A phenylalanine on one helix of the target, a DUF1232 domain-containing protein from Fulvivirgaceae, is the landmark of this site. Around its ring lies a mostly helical surface of nonpolar side chains mixed with lysines and arginines. The binder is a 72-residue minibinder. All structures and binding changes here are computed from a model of the interface, not measured.

Target: MAKNVFFDIAIKKASGVLGKKGRLVMLLSKLAMKLRTVNWKDIKTGEVKENFFTLGRLLKAYALGHYREIPWKPLLLLTAAVIYFVNPIDFLPDWIPGIGLTDDIGILMSVFTSFSSEINKFIAWEKSRIFTS

Starting binder: SKKKKKKEIKKLFKEFEKLQKKMVENNDDDDVDDKELKELLELKEKIKRMFEENGLDDDEEIYENYKIVMLV

A model of the two together, with the target as the first chain:
Amino acid sequence: MAKNVFFDIAIKKASGVLGKKGRLVMLLSKLAMKLRTVNWKDIKTGEVKENFFTLGRLLKAYALGHYREIPWKPLLLLTAAVIYFVNPIDFLPDWIPGIGLTDDIGILMSVFTSFSSEINKFIAWEKSRIFTS
Amino acid sequence: SKKKKKKEIKKLFKEFEKLQKKMVENNDDDDVDDKELKELLELKEKIKRMFEENGLDDDEEIYENYKIVMLV
């Protein structure tokens, strides 16, 4: 994994967020706001956008108690990726998208690749749930 | 009419966004305020009904906004 101080901060926050349903719900609202504001046209990263929609659905199912079949380490790091994505540490960089977002994309893609099997497991669970409704 | 429902749901999307911003700004330590969350979820359900009952999935902009609302 790339070493990044902002991502390390996100990892430390992720355990606290996962420990409280209310904090998970707040994180999902922040994710929704961020997805609305990011300029996806500058990046051929439609996969990143779709992964964040999928992560949002995973974390929501986790918060509601509907999906708990994910080991702690992938859950922690995927949650940290969301925290990192929604929390640009305030100072920055909506107006300098090439600098901050490029680093964000690299870290995020690394996390998604490392845990793609867990993401795919959730997608399969979600599909089976849809067919039973 | 379907055009009237599309205008109405776009207004609801803006209301939803305003409530989200207010909720985030009011909660310094990322704890959710139960009252604000209830208001947000009630608006989410209203949007969900309007989207589903009126077949609004034929508009790409509305569908993208709907997916974002349904994350919450």

The binder's first helix lies against target Ser29, Met33 and Arg36, the following loop and second helix approach Gly22, Val25 and Met26, and the third helix covers the landmark, Phe53. Each step mutates the best design so far and is compared with it.

## Step 1: Val32 and Lys67

When binder valine 32 to lysine and lysine 67 to leucine are introduced, predicted binding weakens. In the loop, Val32 touches target Gly22, whereas lysine finds no lasting partner. Leu67 still rests against Phe53, but binder Asp30 loses its salt bridge to target Lys30. Either mutation could be responsible.

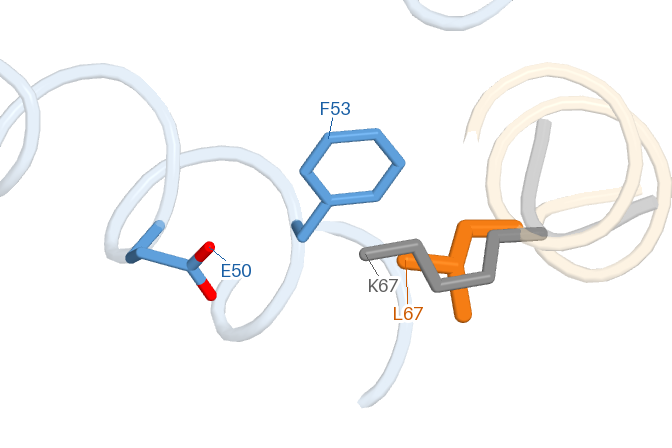
Lysine 67 to leucine near Glu50 and Phe53, with the old side chain gray, the new one orange and target residues blue. Here and below, any dashes link polar atoms that lie close in one sampled model; the text counts only contacts that most of the models share.

## Step 2: Glu64

Glutamate 64 to glutamine, in the third helix, is predicted to leave binding about the same. The salt bridge to target Lys49 gives way to a glancing contact, while binder Asp31 gains a hydrogen bond to the backbone of target Arg23. The bridge appears dispensable.

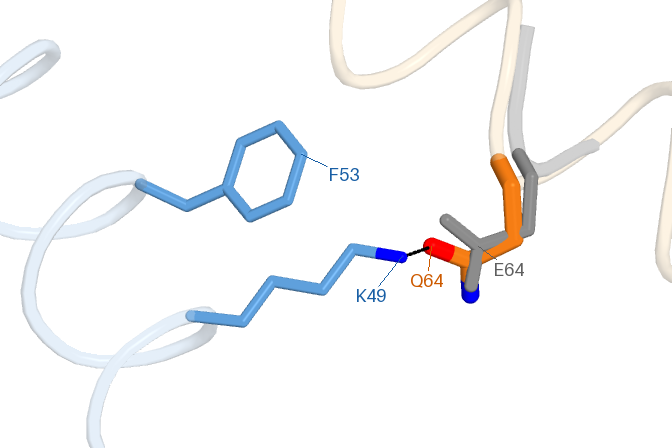
Glutamate 64 to glutamine beside target Lys49 and Phe53.

## Step 3: Leu40

The computed outcome for leucine 40 to phenylalanine, in the second helix, is a loss. Leucine only grazes target Ser29, while the ring reaches Val25. The contacts do not explain why this added packing fares worse.

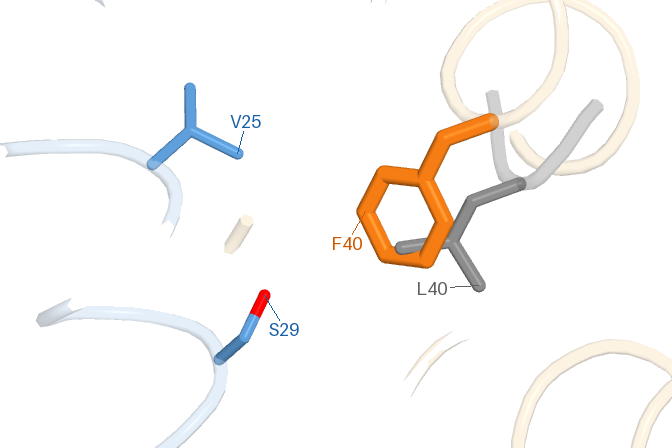
Leucine 40 to phenylalanine near target Val25 and Ser29.

## Step 4: Glu64

With glutamate 64 changed to threonine, predicted binding is essentially untouched. The short, neutral side chain gives up the salt bridge and merely brushes target Lys49 and Phe53. Exposed ion pairs often contribute little, because water competes for both charges.

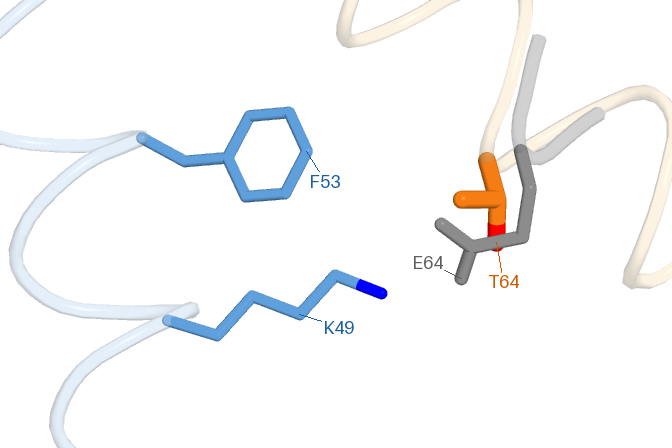
Glutamate 64 to threonine beside target Lys49 and Phe53.

## Step 5: Asp29 and Ile68

Here is the takeaway for aspartate 29 to glutamate with isoleucine 68 to arginine: modelled binding holds steady. Either acid at loop position 29 only skims target Arg23. Arg68 keeps isoleucine's contacts with Ala32, Arg36 and Phe53 and adds Leu35. That packing may be offset by its positive charge near Arg36 and the loss of binder Asp30's bridge to Lys30.

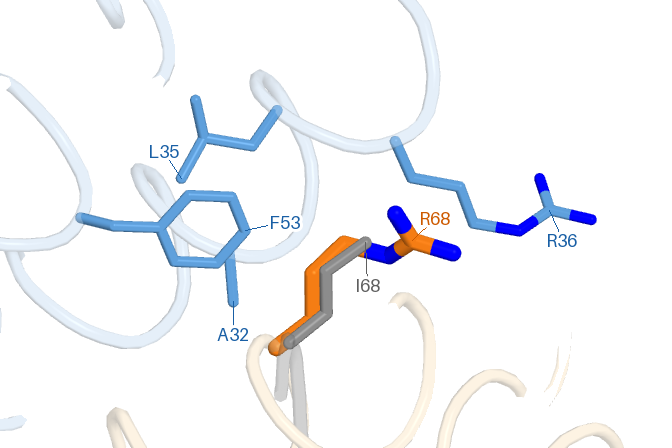
Isoleucine 68 to arginine among target Ala32, Leu35, Arg36 and Phe53.

## Step 6: Lys44 and Glu64

Should lysine 44 to alanine and glutamate 64 to glutamine be made together, recognition of the target is expected to deteriorate. Alanine removes a like charge near target Lys60, and Gln64 again forfeits the Lys49 bridge. Since Gln64 alone is neutral, suspicion falls on Ala44 or the combination, though the contacts offer no reason.

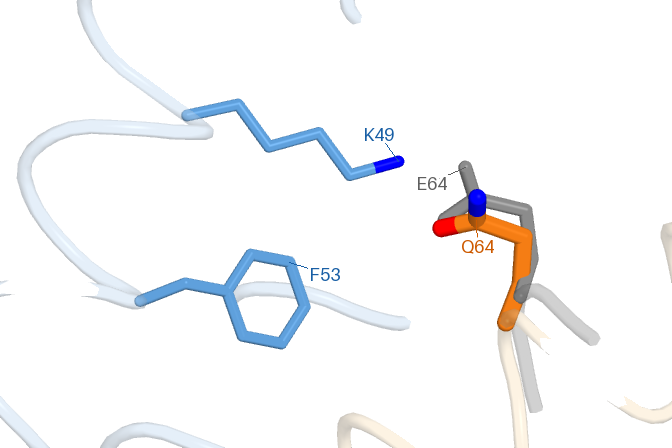
Glutamate 64 to glutamine near target Lys49 and Phe53.

## Step 7: Val32

When valine 32 to proline is introduced, predicted binding is essentially unchanged. The loop residue trades its contact with target Gly22 for one with Met26, which binder Asp30 now touches too. Proline, compact and nonpolar like valine, seems an even exchange.

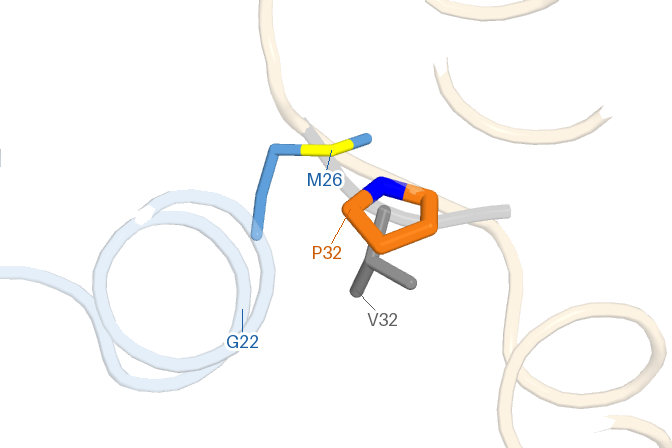
Valine 32 to proline near target Gly22 and Met26.

## Step 8: Lys67

Lysine 67 to arginine is predicted to strengthen binding. Both side chains lie against target Phe53, but arginine also forms a salt bridge with Glu50, and binder Ile68 gains contact with Leu35. The longer reach of arginine probably lets it serve ring and acid at once. This becomes the best design so far.

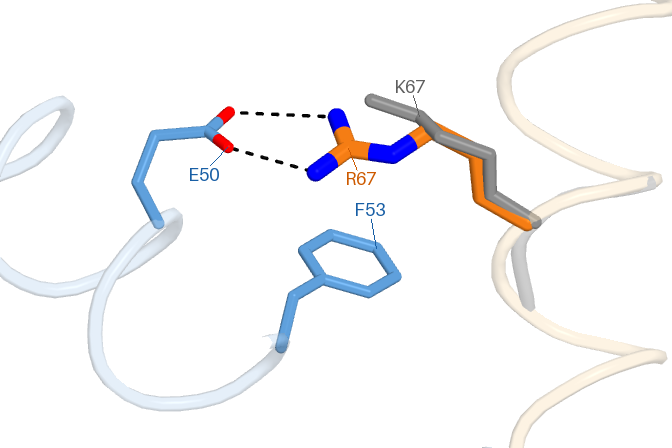
Lysine 67 to arginine beside target Glu50 and Phe53.

## Step 9: Asp29 and Arg67

The computed outcome for aspartate 29 to glutamine with arginine 67 to tryptophan is a large loss. Gln29 gains only a faint contact with target Arg23. Trp67 cannot form the Glu50 salt bridge and hardly meets Phe53, making it the likelier cause, although neither mutation is tested alone.

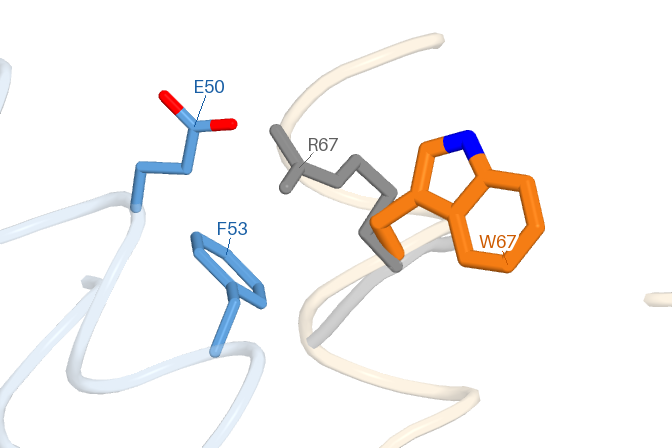
Arginine 67 to tryptophan near target Glu50 and Phe53.

## Step 10: Asn27

Changing loop asparagine 27 to tryptophan would probably compromise binding. The ring keeps the contact with target Met26 and extends to Lys30. Binder Asp30 switches its salt bridge from Lys30 to Arg23, and Ile68 loses Leu35. The bulky ring may disturb more than it adds.

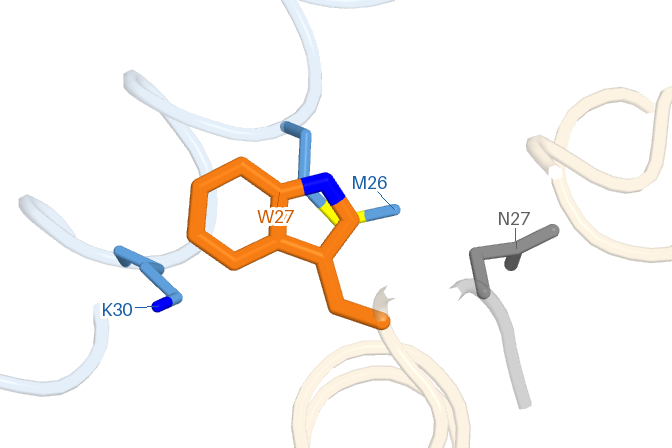
Asparagine 27 to tryptophan beside target Met26 and Lys30.

## Step 11: Arg67 and Met70

For arginine 67 to leucine with methionine 70 to aspartate, modelled binding deteriorates. Leu67 keeps target Phe53 but loses Glu50. Asp70 retains the backbone hydrogen bond to Lys60 without gaining a salt bridge. The lost Glu50 pairing is a plausible cause, though the two effects are not separated.

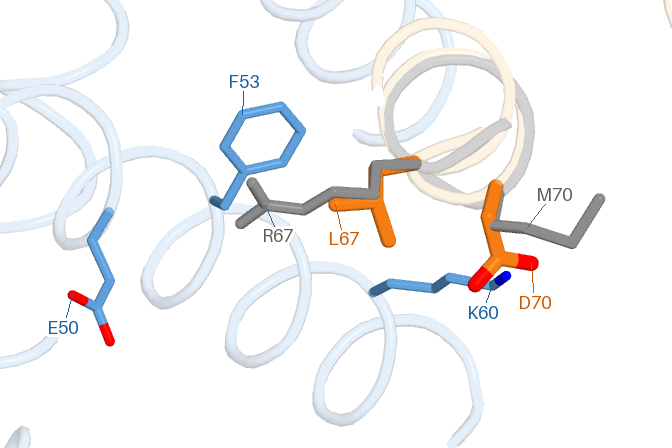
Arginine 67 to leucine and methionine 70 to aspartate, with target Glu50, Phe53 and Lys60.

## Step 12: Glu64 and Leu71

With glutamate 64 to methionine and leucine 71 to methionine, recognition is expected to worsen. Met64 replaces the Lys49 bridge with packing against Lys49 and Phe53. Leu71 sits among target Leu31, Ala32, Phe53 and Gly56, and methionine there trades Ala32 for Leu35. Given the earlier tolerance at 64, a poorer fit at 71 is plausible but unproven.

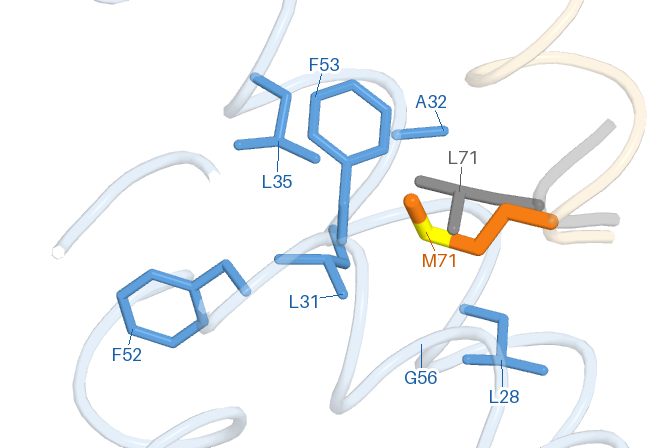
Leucine 71 to methionine among target Leu31, Ala32, Leu35, Phe53 and Gly56.

## Step 13: Val32 and Leu37

When valine 32 to proline and leucine 37 to phenylalanine are introduced, predicted binding improves. Position 32 keeps target Gly22 and exchanges Val25 for Met26, while Phe37, in the second helix, meets Val25 as leucine did. Binder Gln20 and Val24 settle against Ser29, and Asp29 takes over the Lys30 bridge from Asp30.

Proline alone was neutral on an earlier design, so the larger ring or the pairing may improve the fit over this nonpolar patch. Both mutations are carried forward.

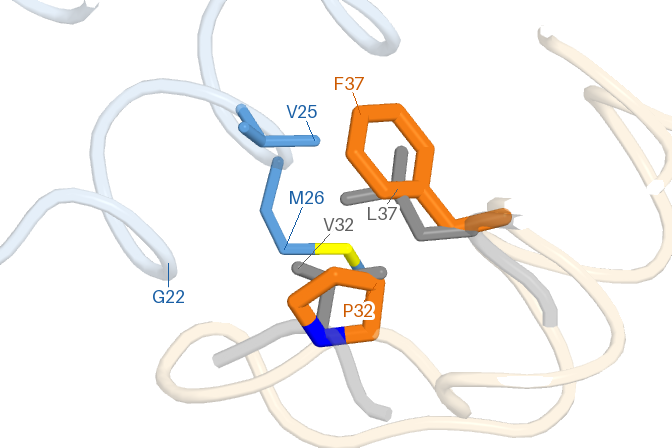
Valine 32 to proline and leucine 37 to phenylalanine, with target Gly22, Val25 and Met26.

## Step 14: Asp28

Aspartate 28 to glutamine is predicted to make little difference. Either loop residue only brushes target Met26, with glutamine also grazing Lys30. Binder Asp30 loses a salt bridge to Arg23 while Asp31 gains a hydrogen bond to that residue's backbone, changes that may cancel.

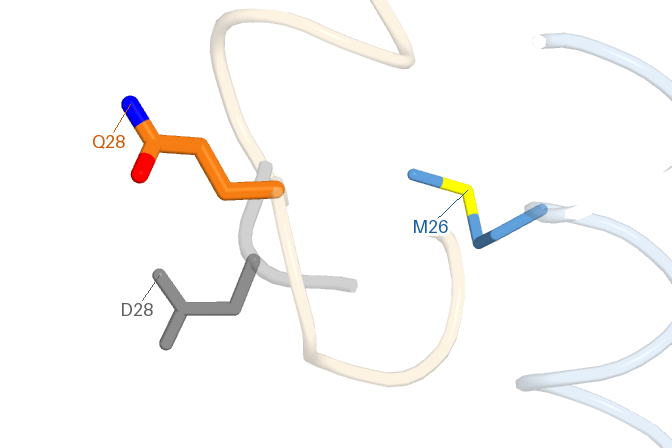
Aspartate 28 to glutamine near target Met26.

## Step 15: Leu71

The computed outcome for leucine 71 to glutamine is a large loss. Glutamine still touches target Phe53 and hydrogen bonds to its backbone, but abandons Leu31, Ala32 and Gly56. The first helix also loses contacts with Ser29. A polar amide seems a poor substitute for leucine in this hydrophobic pocket.

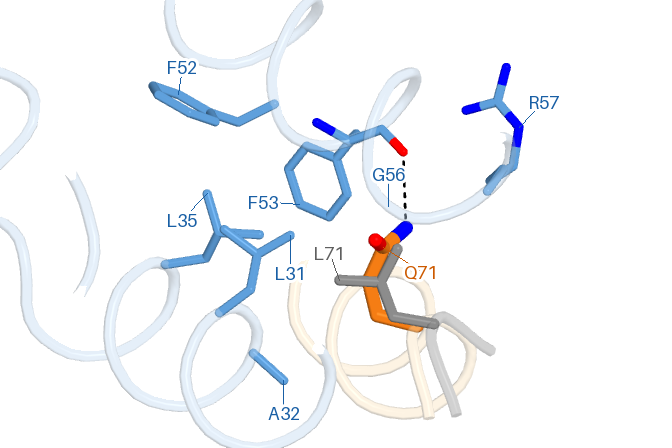
Leucine 71 to glutamine among target Leu31, Ala32, Phe53, Gly56 and their neighbours.

## Step 16: Arg67

Changing arginine 67 to isoleucine would probably compromise binding severely. Contact with target Phe53 remains, but the Glu50 bridge goes, and binder Leu71 loses Leu31. This single mutation suggests that nonpolar contact with the ring cannot replace arginine's charge and reach.

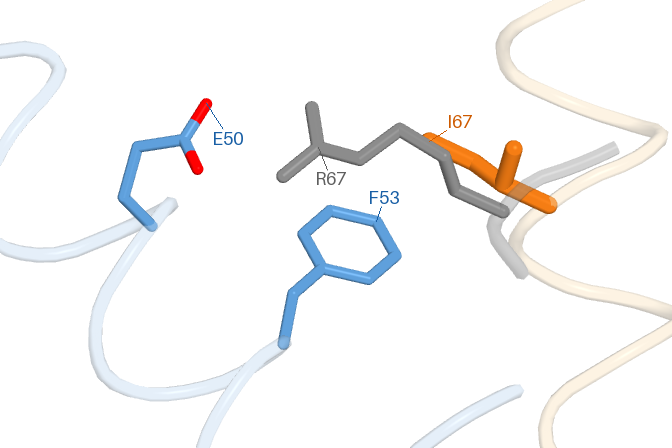
Arginine 67 to isoleucine beside target Glu50 and Phe53.

## Step 17: Asp29

For aspartate 29 to glutamate, modelled binding holds steady. The longer acid loses the salt bridge to target Lys30 and stays near the like charge of Asp90. This loop bridge appears to count for little.

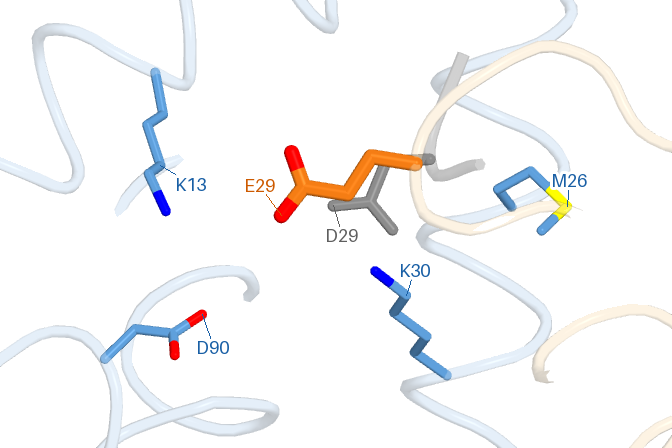
Aspartate 29 to glutamate near target Lys13, Met26, Lys30 and Asp90.

## Step 18: Val24 and Asn65

Should valine 24 to isoleucine and asparagine 65 to aspartate be made, recognition is expected to deteriorate. Ile24 adds target Met26 to valine's contacts with Ser29, Lys30 and Met33, while neither residue at 65 engages the target. Binder Gln20 shifts its Ser29 hydrogen bond to the backbone, and Leu71 loses Ala32. Crowding by isoleucine is possible, but Asp65 cannot be excluded.

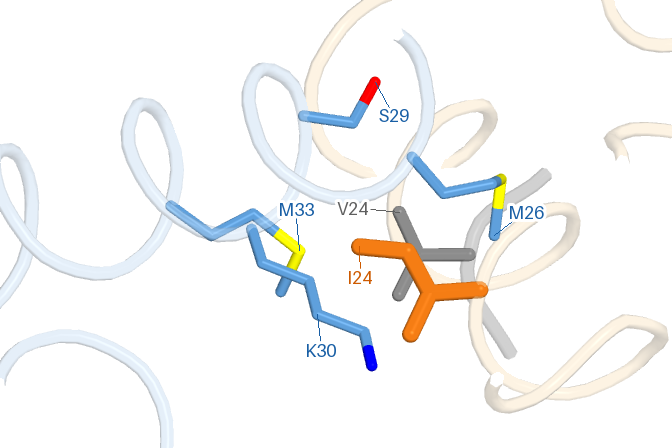
Valine 24 to isoleucine among target Met26, Ser29, Lys30 and Met33.

## What the target wants

The best design overall comes from step 13 and carries lysine 67 to arginine, valine 32 to proline and leucine 37 to phenylalanine. Its interface is modelled with confidence, and its predicted binding is far better than the starting binder's.

Final binder: SKKKKKKEIKKLFKEFEKLQKKMVENNDDDDPDDKEFKELLELKEKIKRMFEENGLDDDEEIYENYRIVMLV

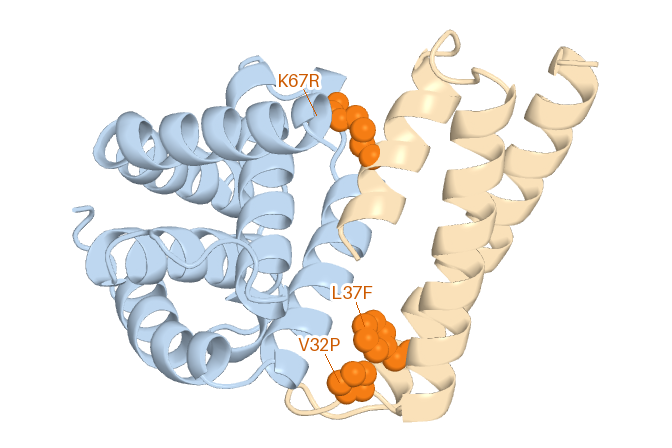
The final complex, with the target pale blue, the binder pale orange and side chains that differ from the start as orange spheres.

The predictions favor a third helix anchored around target Phe53, with arginine at binder position 67 to reach Glu50 and leucine at 71 to fill the pocket by Leu31, Ala32 and Gly56. Ile68 packs alongside. They also favor Pro32 and Phe37 together over target Gly22, Val25 and Met26. In the first helix, Gln20 hydrogen bonds to Ser29 and Arg36, and the compact Val24 lies against Met33.

Binder positions 28, 29 and 64 tolerate some polar substitutions, so their individual charges appear secondary. The predictions argue against nonpolar replacements for Arg67, glutamine at 71, and large aromatic rings at 27 or 40.